Biochemist: The target is an acylphosphatase: MDDSQESNQQIEATVYGLVQGVGFRATTLDQARALGITGWVRNLPDSTVRVLAQGSAKDLESLIAFLHQGPVGARVDRVAVEWTSIDQKYDTFTIGYRP

The starting binder is an antibody Fv: VH: QVQLQESGPGLVKPSETLSLTCTVSGGSISRGSYFWGWIRQPPGKGLEWIGSILYAGTTFYNPSLKSRVTISVDTSKNQFSLKMNSMTAADTAVYYCARLPGYIIKRPNKRDSDDLGYWGQGTLVTVSS VL: QSALTQPPSVSGAPGQRVAISCTGSSANNLAGRLVHWYQQLPRTAPKLLIYGNDIRQSGVPDRFSGSQSGTSASLVITGLQPEDEADYFCQSLEGSSLVFVFGTGTKVTVL

Folding the sequences together gives this model.
């Protein structure tokens, strides 16, 4: 498989546990930027953290591993991940607020 | 139907390196919710996870074994492999390769609705002089 | 890494119901986690029965069911059949390290 074909991959992940109010979004932003990943991270009303991330399969797998660990102070119980189609291309990685 | 088959030596001398390969057929090593793992079972005992690898090469290891284990994947050969250094008699076990559920994904289509768990038949590895 | 605790054995007559519990340690309980169940017939490889707490793999009869409640998980076999005699293992991911943890195993005997 060609590396250029893998650079346009996308995941959507939901992080469960004690994951809000512990710096999760800020740390995810730092990790995504270090990996060259674009997309967004946000808190959801059900106390989960939601991530949409675009990048190479390898970089996305590295982000998935980070999401399972989380920042110091978090307790990650599980991460649900879906590999999805890209409807909208993102140029940066941001912290978002959506319902 | 996806099938996994272990191959490698059944006898290893103490201090030597175990090298096993898992060949996947009837399906492919591809992205998704699958962890491609190695598990061992000492005779008469329970199951111990050794480590897993994802499609693009990201690895996860049992902390108690991490210092001597390397798992790799070759998607062009549809194989993944285990190397375990410094073998001792305590490492005698049946070694399995498996496709394991690691994180749950919605089942969007046919490919993601394939069954998650397939195991090889296992290969006995004996560590003896 | 700590194994998940299961009873060493359970038994039942054909047609009866048996249940197998799976619990983590006080430090690594199963609350909020997903549990998978495997059947291992004598001298064979384990076979996935239930994944994601309660989802049966294809070909698994509906007399097998799984659930997760609070800090523990359970596999229930109703209408017990002679071919259900096997070892059963639970499995989950431990915390933030992606460590796969298997249960200690339960032998089901059909009387």
């Amino acid at each position: 498989m060609d590396d250029s074909q893998e650079s346009n991959q996308q995941i959507e992940a939901t992080v469960y546990g004690l994951v809000q109010g512990v710096g999760f979004r800020a740390t995810t932003l730092d990790q995504a930027r270090a990996l060259g990943i674009t997309g967004w991270v946000r808190n959801l009303p059900d106390s989960t953290v939601r991530v949409l991330a675009q990048g190479s399969a390898k970089d996305l797998e590295s982000l998935i591993a980070f999401l399972h660990q989380g920042p110091v102070g978090a307790r990650v119980d599980r991460v649900a991940v879906e590999w999805t189609s890209i409807d909208q291309k993102y140029d940066t990685f941001t912290i978002g607020y959506r319902p | 139907q996806v099938q996994l088959q272990e191959s490698g030596p059944g006898l290893v001398k103490p201090s030597e390196t175990l090298s096993l390969t898992c060949t996947v057929s009837g399906g492919s090593i591809s992205r998704g919710s699958y962890f491609w793992g190695w598990i061992r079972q000492p005779p008469g005992k329970g199951l111990e996870w050794i480590g897993s690898i994802l499609y693009a090469g990201t690895t996860f290891y049992n902390p108690s074994l991490k210092s001597r284990v390397t798992i790799s994947v070759d998607t062009s050969k549809n194989q993944f492999s285990l190397k375990m250094n410094s073998m001792t008699a305590a490492d005698t076990a049946v070694y399995y390769c498996a496709r394991l559920p690691g994180y749950i994904i919605k089942r969007p289509n046919k490919r993601d609705s394939d069954d998650l768990g397939y195991w090889g038949q296992g290969t006995l590895v004996t560590v003896s002089s | 890494q700590s194994a998940l605790t299961q009873p060493p054995s359970v038994s039942g007559a054909p047609g009866q119901r048996v249940a197998i519990s799976c619990t983590g340690s006080s430090a690594n309980n199963l609350a909020g986690r997903l549990v998978h169940w495997y059947q291992q017939l004598p001298r064979t490889a384990p076979k996935l029965l239930i994944y994601g707490n309660d989802i049966r793999q294809s070909g698994v009869p509906d007399r097998f069911s799984g659930s997760q409640s609070g800090t523990s998980a359970s596999l229930v076999i109703t209408g017990l059949q002679p071919e259900d005699e096997a070892d059963y293992f639970c499995q989950s991911l431990e915390g933030s390290s992606l460590v796969f943890v298997f249960g200690t195993g339960t032998k089901v005997t059909v009387l």

How does it sit?

Structural biologist: The complexes are modelled, and every binding outcome is predicted from them rather than measured. Numbering runs sequentially along each chain. Heavy-chain CDR-H2 gathers around E61 on a target helix, while CDR-H3 reaches target I64, H68 and V81, and CDR-H1 meets target Q9 and W83. The light chain touches target A65, H68, Q69 and R78. This is our first baseline.

Biochemist: Heavy-chain T58 lies against target E61 and hydrogen-bonds to it. Does T58->N improve complementarity?

Structural biologist: No, predicted binding worsens sharply. No reliable pose emerges, so I can only infer that threonine's short, branched shape and hydroxyl suit that glutamate.

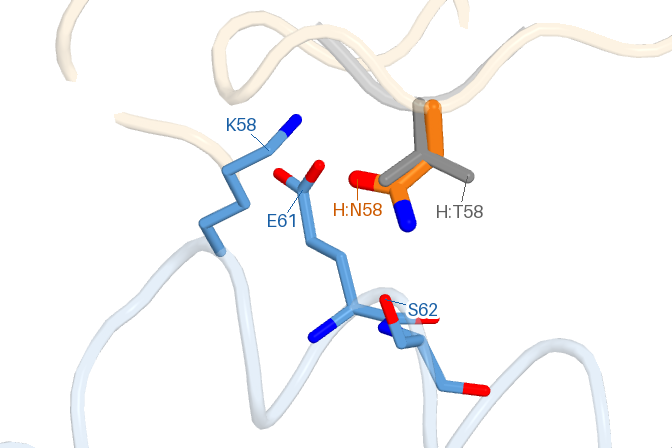
Heavy-chain T58->N overlaid on the earlier pose near target K58, E61 and S62, with the old side chain gray, the new one orange and target residues blue. These views use one predicted model apiece and draw its polar contacts as dashes; the discussion ignores those that don't recur across predictions.

Biochemist: Heavy-chain Y103 rests on target I64, H68 and V81, while light-chain S97 has no stable contact. Heavy-chain Y103->W / light-chain S97->T would impair recognition. True?

Structural biologist: True, modelled recognition suffers. The variant's placement is uncertain, so its contacts cannot tell us why.

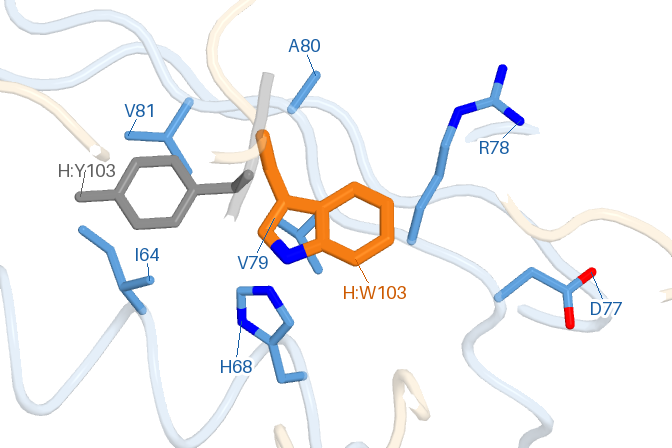
Heavy-chain Y103->W near target I64, H68 and V81.

Biochemist: Light-chain L98 touches target A65 and H68. Does L98->I push affinity up or down?

Structural biologist: Up, by prediction, making this the baseline. Isoleucine keeps only the contact with target H68, while the heavy-chain G32 backbone gains a hydrogen bond to target W83. The different branching may let the Fv settle more favorably.

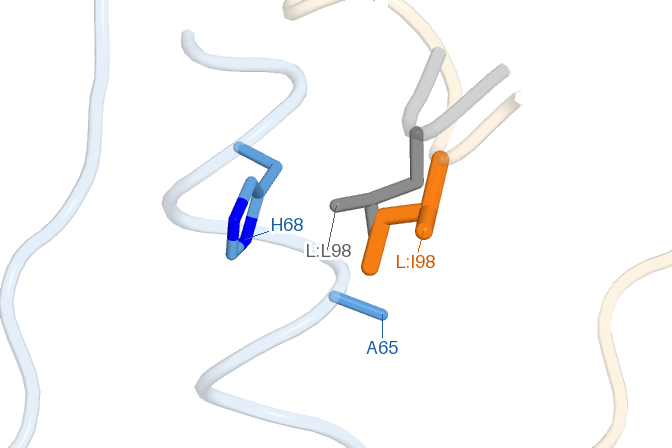
Light-chain L98->I beside target A65 and H68.

Biochemist: Heavy-chain Y55 hydrogen-bonds to target E61 through its backbone. Does Y55->F reduce binding?

Structural biologist: No, computed binding increases, and the mutation stays. Phenylalanine keeps that bond and nestles against target A57 and W83, though heavy-chain R31 and Y103 lose touch with target W83 and H68, respectively. Shedding the hydroxyl probably suits this nonpolar patch.

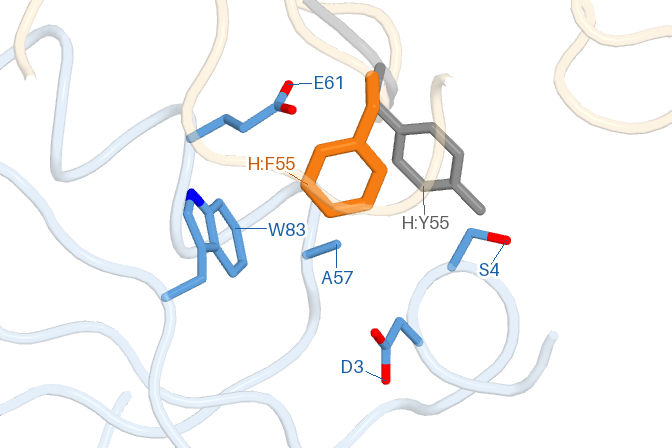
Heavy-chain Y55->F near target A57, E61 and W83.

Biochemist: Light-chain G95 grazes target V76, and light-chain S96 shares a backbone hydrogen bond with target Q69. Does G95->A / S96->Q improve the fit?

Structural biologist: Yes, predicted binding improves, and both join the baseline. Alanine still only brushes target V76, but glutamine hydrogen-bonds to the backbone of target Q69 and A74 and lies along R75 and V76. Heavy-chain R31 and S33 also gain contacts. Glutamine's reach may help, though neither mutation appears alone.

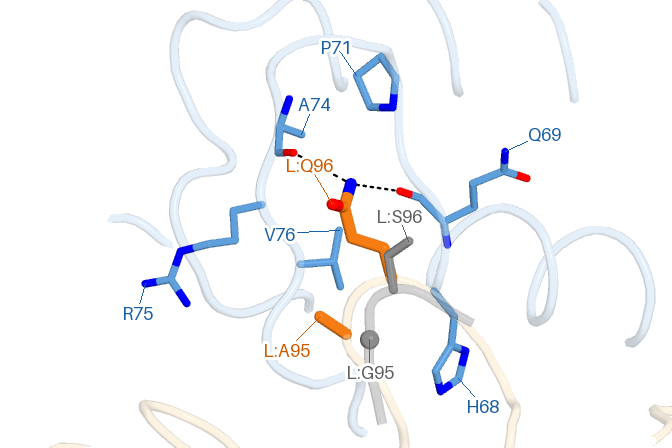
Light-chain G95->A / S96->Q near target Q69, A74, R75 and V76.

Biochemist: Heavy-chain T58 still hydrogen-bonds to target E61. T58->E would impair recognition. True?

Structural biologist: True, and severely in the model. Glutamate reaches target S62 but loses the side-chain bond to E61. The pose shifts, and CDR-H1 loses contacts with target Q9 and W83. Like charges may repel, but neutral asparagine also fares badly, suggesting that threonine's geometry matters.

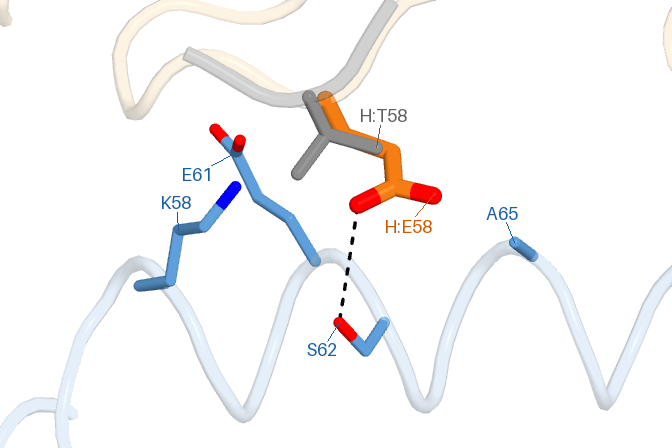
Heavy-chain T58->E near target K58, E61 and S62.

Biochemist: The heavy-chain G57 backbone hydrogen-bonds to target K58, and heavy-chain R107 forms a salt bridge with target E82. Which way does G57->Y / R107->K move affinity?

Structural biologist: Far down, as computed. Tyrosine lies against target K58 and E61, the pose moves, and lysine makes no lasting contact. Either the added bulk or the lost salt bridge could be responsible.

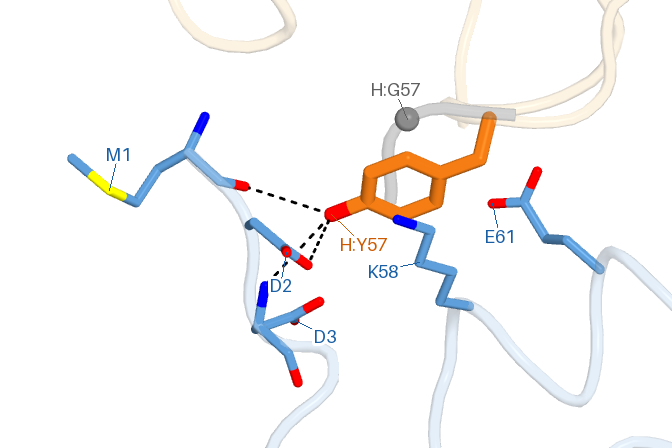
Heavy-chain G57->Y near target K58 and E61.

Biochemist: Heavy-chain A56 tucks against target A57, K58 and E61, beside heavy-chain G57 and its bond to target K58. Does A56->W / G57->N reduce binding?

Structural biologist: Yes, predicted binding drops steeply, with no dependable pose. I suspect this turn sits too near the helix for larger residues.

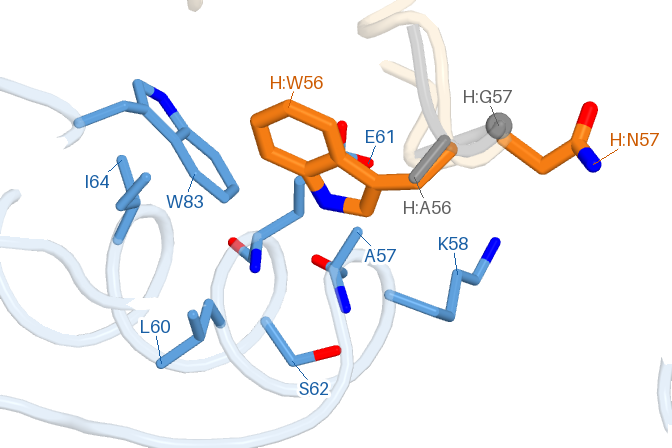
Heavy-chain A56->W / G57->N overlaid on the earlier pose near target A57, K58 and E61.

Biochemist: The heavy-chain G32 backbone bonds to target W83. Light-chain R33 touches target D77, close to the like-charged target R75. Does heavy-chain G32->V / light-chain R33->V improve complementarity?

Structural biologist: No, modelled binding is much worse. The valines merely skim target W83 and D77, respectively. Heavy-chain R31 also leaves target W83, and light-chain Q96 leaves target R75. These losses apparently outweigh the contacts gained nearby and any relief from charge repulsion.

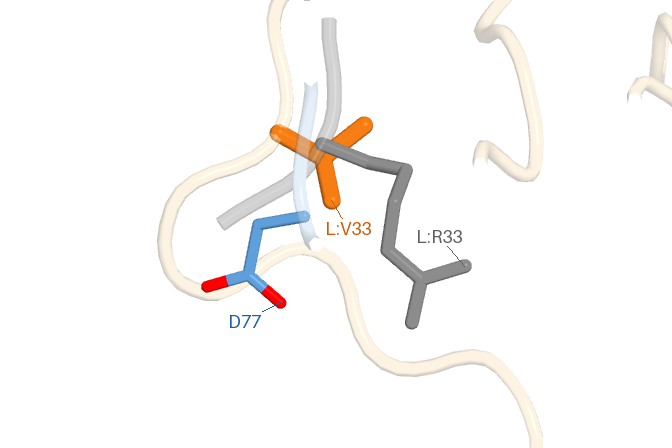
Light-chain R33->V beside target D77.

Biochemist: Heavy-chain F55 rests on target A57 and W83. F55->I would impair recognition. True?

Structural biologist: True, the predicted loss is large. Isoleucine keeps the backbone bond to target E61 but loses the ring's packing, and CDR-H1 sheds contacts too. A flat aromatic ring probably spans this patch better.

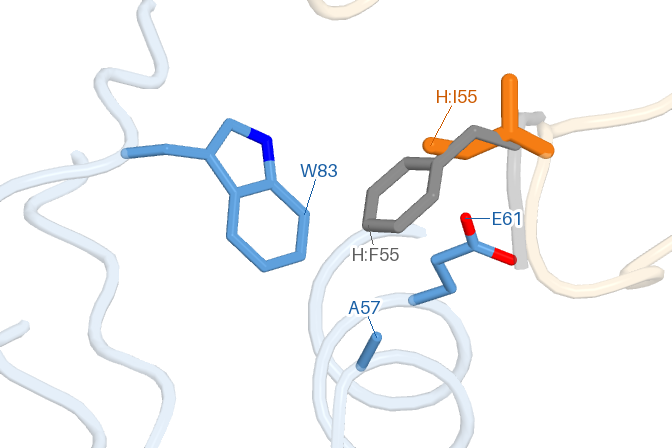
Heavy-chain F55->I near target A57, E61 and W83.

Biochemist: Heavy-chain I104 has no persistent target contact in this baseline. Does I104->L push affinity up or down?

Structural biologist: Neither direction, it seems from the prediction, so the baseline stands. Leucine also finds no stable partner, which may explain the indifference.

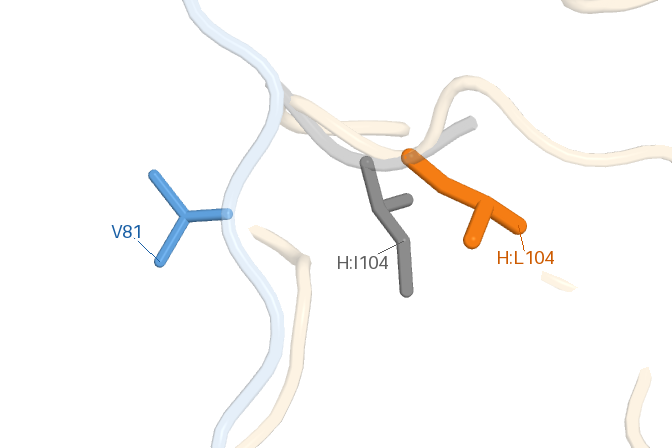
Heavy-chain I104->L near target V81.

Biochemist: Heavy-chain F60 covers target A65, and the light-chain G32 backbone bonds to target R78. Does heavy-chain F60->R / light-chain G32->R reduce binding?

Structural biologist: Yes, computed binding falls greatly, and the pose is unresolved. One arginine replaces a nonpolar contact and the other brings positive charge near target arginines, so either might be costly.

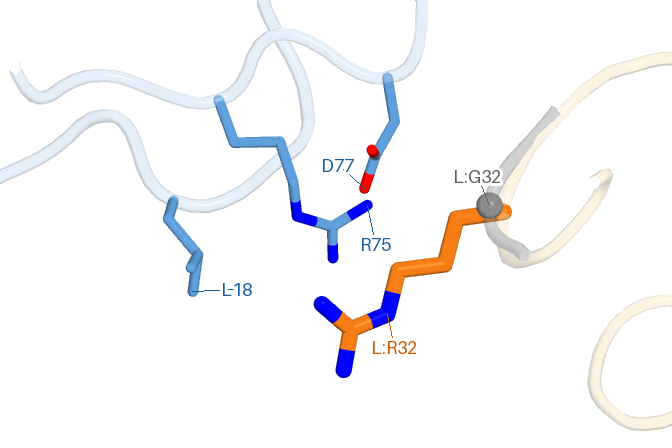
Light-chain G32->R overlaid on the earlier pose near target L18, R75 and D77.

Biochemist: Heavy-chain Y103 sits on target I64, H68 and V81, and light-chain S97 now grazes target H68. Does heavy-chain Y103->W / light-chain S97->T improve the fit on this baseline?

Structural biologist: Yes, predicted binding improves, and both are carried forward. Tryptophan keeps tyrosine's partners, adds target A80 and hydrogen-bonds to target H68, while threonine has no stable contact. Light-chain A95 and I98 gain packing, though heavy-chain G32 and light-chain R33 lose contacts. The same pair is unfavorable on the starting design, so the intervening mutations may position the loops to accommodate it.

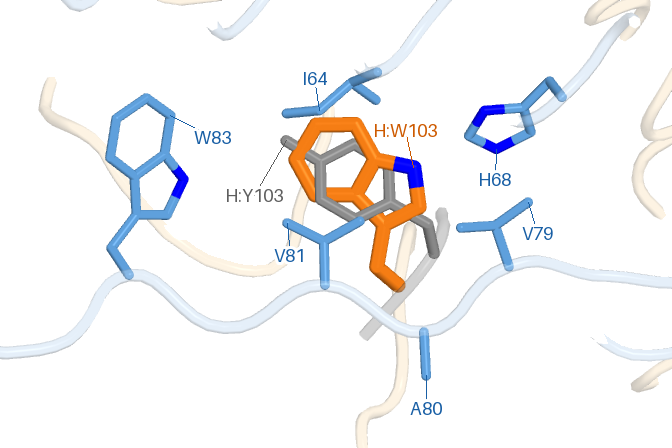
Heavy-chain Y103->W near target I64, H68, A80 and V81.

Biochemist: Heavy-chain L54 leans on target E61, and light-chain I98 on target A65 and H68. Heavy-chain L54->D / light-chain I98->N would impair recognition. True?

Structural biologist: True, modelled recognition is far poorer, with no trustworthy pose. Aspartate may repel target E61, and asparagine may give up nonpolar packing on the helix.

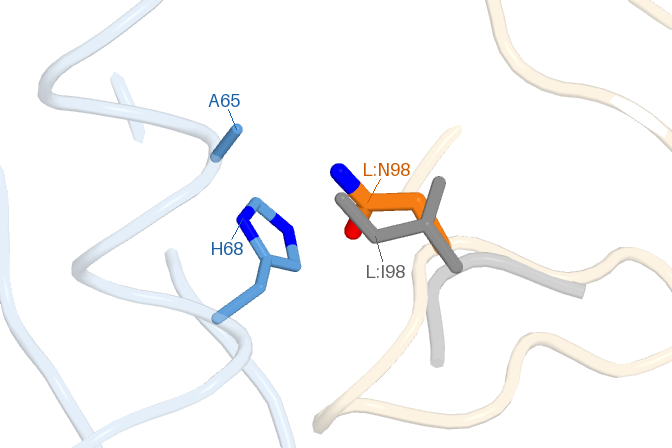
Light-chain I98->N overlaid on the earlier pose beside target A65 and H68.

Biochemist: Heavy-chain R31 hydrogen-bonds to target Q9 and lies on W83. Where does heavy-chain R31->V / light-chain I98->N, which alters that same helix contact, take affinity?

Structural biologist: Well down, by prediction, and again the placement is uncertain. Valine cannot make arginine's side-chain hydrogen bond, but the shared light-chain mutation could account for both this result and the previous one.

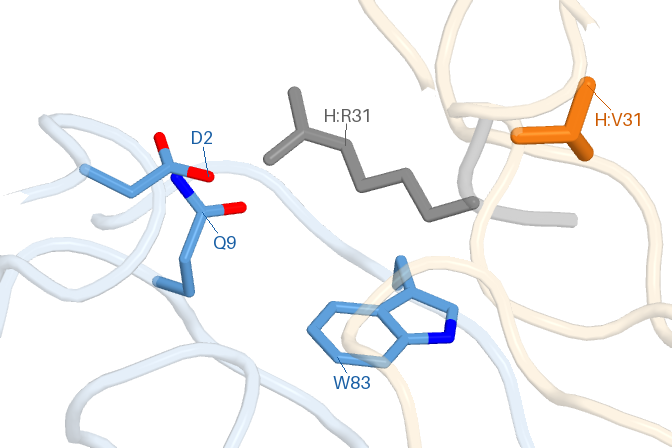
Heavy-chain R31->V near target D2, Q9 and W83.

Biochemist: Heavy-chain A56 still fits against target A57, K58 and E61. Does A56->F alone reduce binding?

Structural biologist: Yes, expected binding is much weaker. Without a reliable pose, crowding is only an inference, but this single mutation suggests there is little room beyond a methyl group.

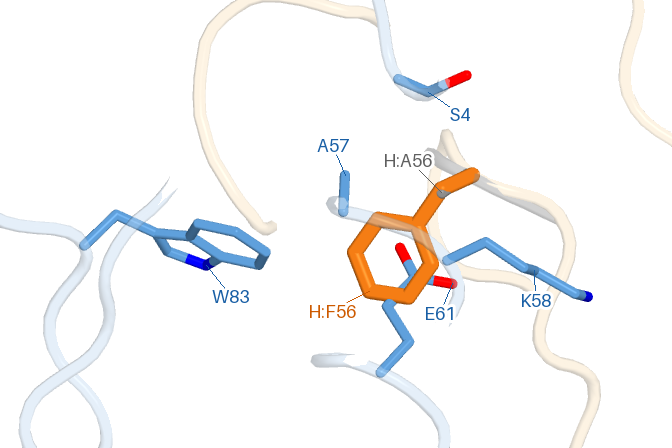
Heavy-chain A56->F overlaid on the earlier pose near target A57, K58 and E61.

Biochemist: Next to that alanine, heavy-chain F55 touches target S4, A57 and W83. Does heavy-chain F55->L / A56->L improve complementarity?

Structural biologist: No, computed binding worsens greatly, and no clear pose results. Losing the ring and enlarging the alanine could both contribute, as the single mutations at these positions suggest.

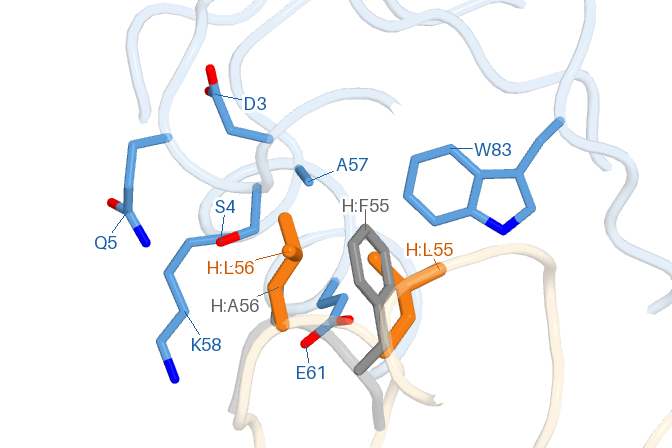
Heavy-chain F55->L / A56->L overlaid on the earlier pose near target S4, A57, E61 and W83.

Biochemist: Which design is best overall?

Structural biologist: The one carrying heavy-chain Y55->F / Y103->W and light-chain G95->A / S96->Q / S97->T / L98->I. Its predicted binding is far better than the starting design's, and its interface is modelled with confidence. Its sequence is: VH: QVQLQESGPGLVKPSETLSLTCTVSGGSISRGSYFWGWIRQPPGKGLEWIGSILFAGTTFYNPSLKSRVTISVDTSKNQFSLKMNSMTAADTAVYYCARLPGWIIKRPNKRDSDDLGYWGQGTLVTVSS VL: QSALTQPPSVSGAPGQRVAISCTGSSANNLAGRLVHWYQQLPRTAPKLLIYGNDIRQSGVPDRFSGSQSGTSASLVITGLQPEDEADYFCQSLEAQTIVFVFGTGTKVTVL

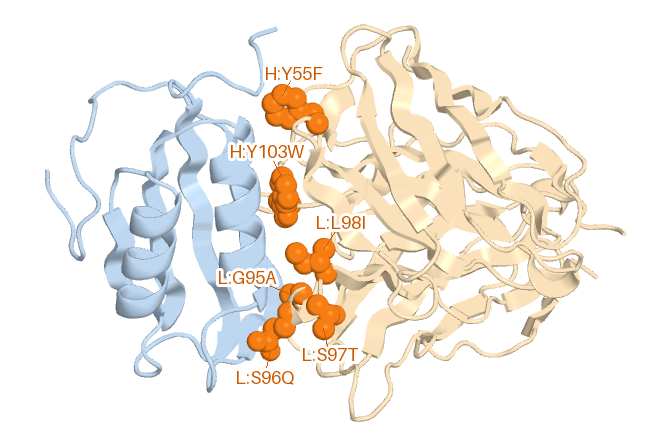
The whole final complex, with the target pale blue, the binder pale orange and side chains that differ from the start as orange spheres.

Biochemist: What does this target want from a binder?

Structural biologist: The predictions favor a close-fitting CDR-H2 around target E61, with small heavy-chain A56, hydrogen-bonding T58, and aromatic F55 reaching target A57 and W83. They also favor branched, nonpolar light-chain I98 against target H68.

Paired mutations give less direct support to heavy-chain W103 spanning the target's helix and strand, provided the surrounding residues suit it, and to the long, polar light-chain Q96 reaching the target backbone beside a small light-chain A95. The same caution applies to keeping heavy-chain R31, small G57, and nonpolar L54 and F60.

The predictions argue against bulk at heavy-chain position 56, aliphatic replacements for the neighboring ring, and probably acidic side chains near target E61 or polar ones in place of the nonpolar contacts along that helix.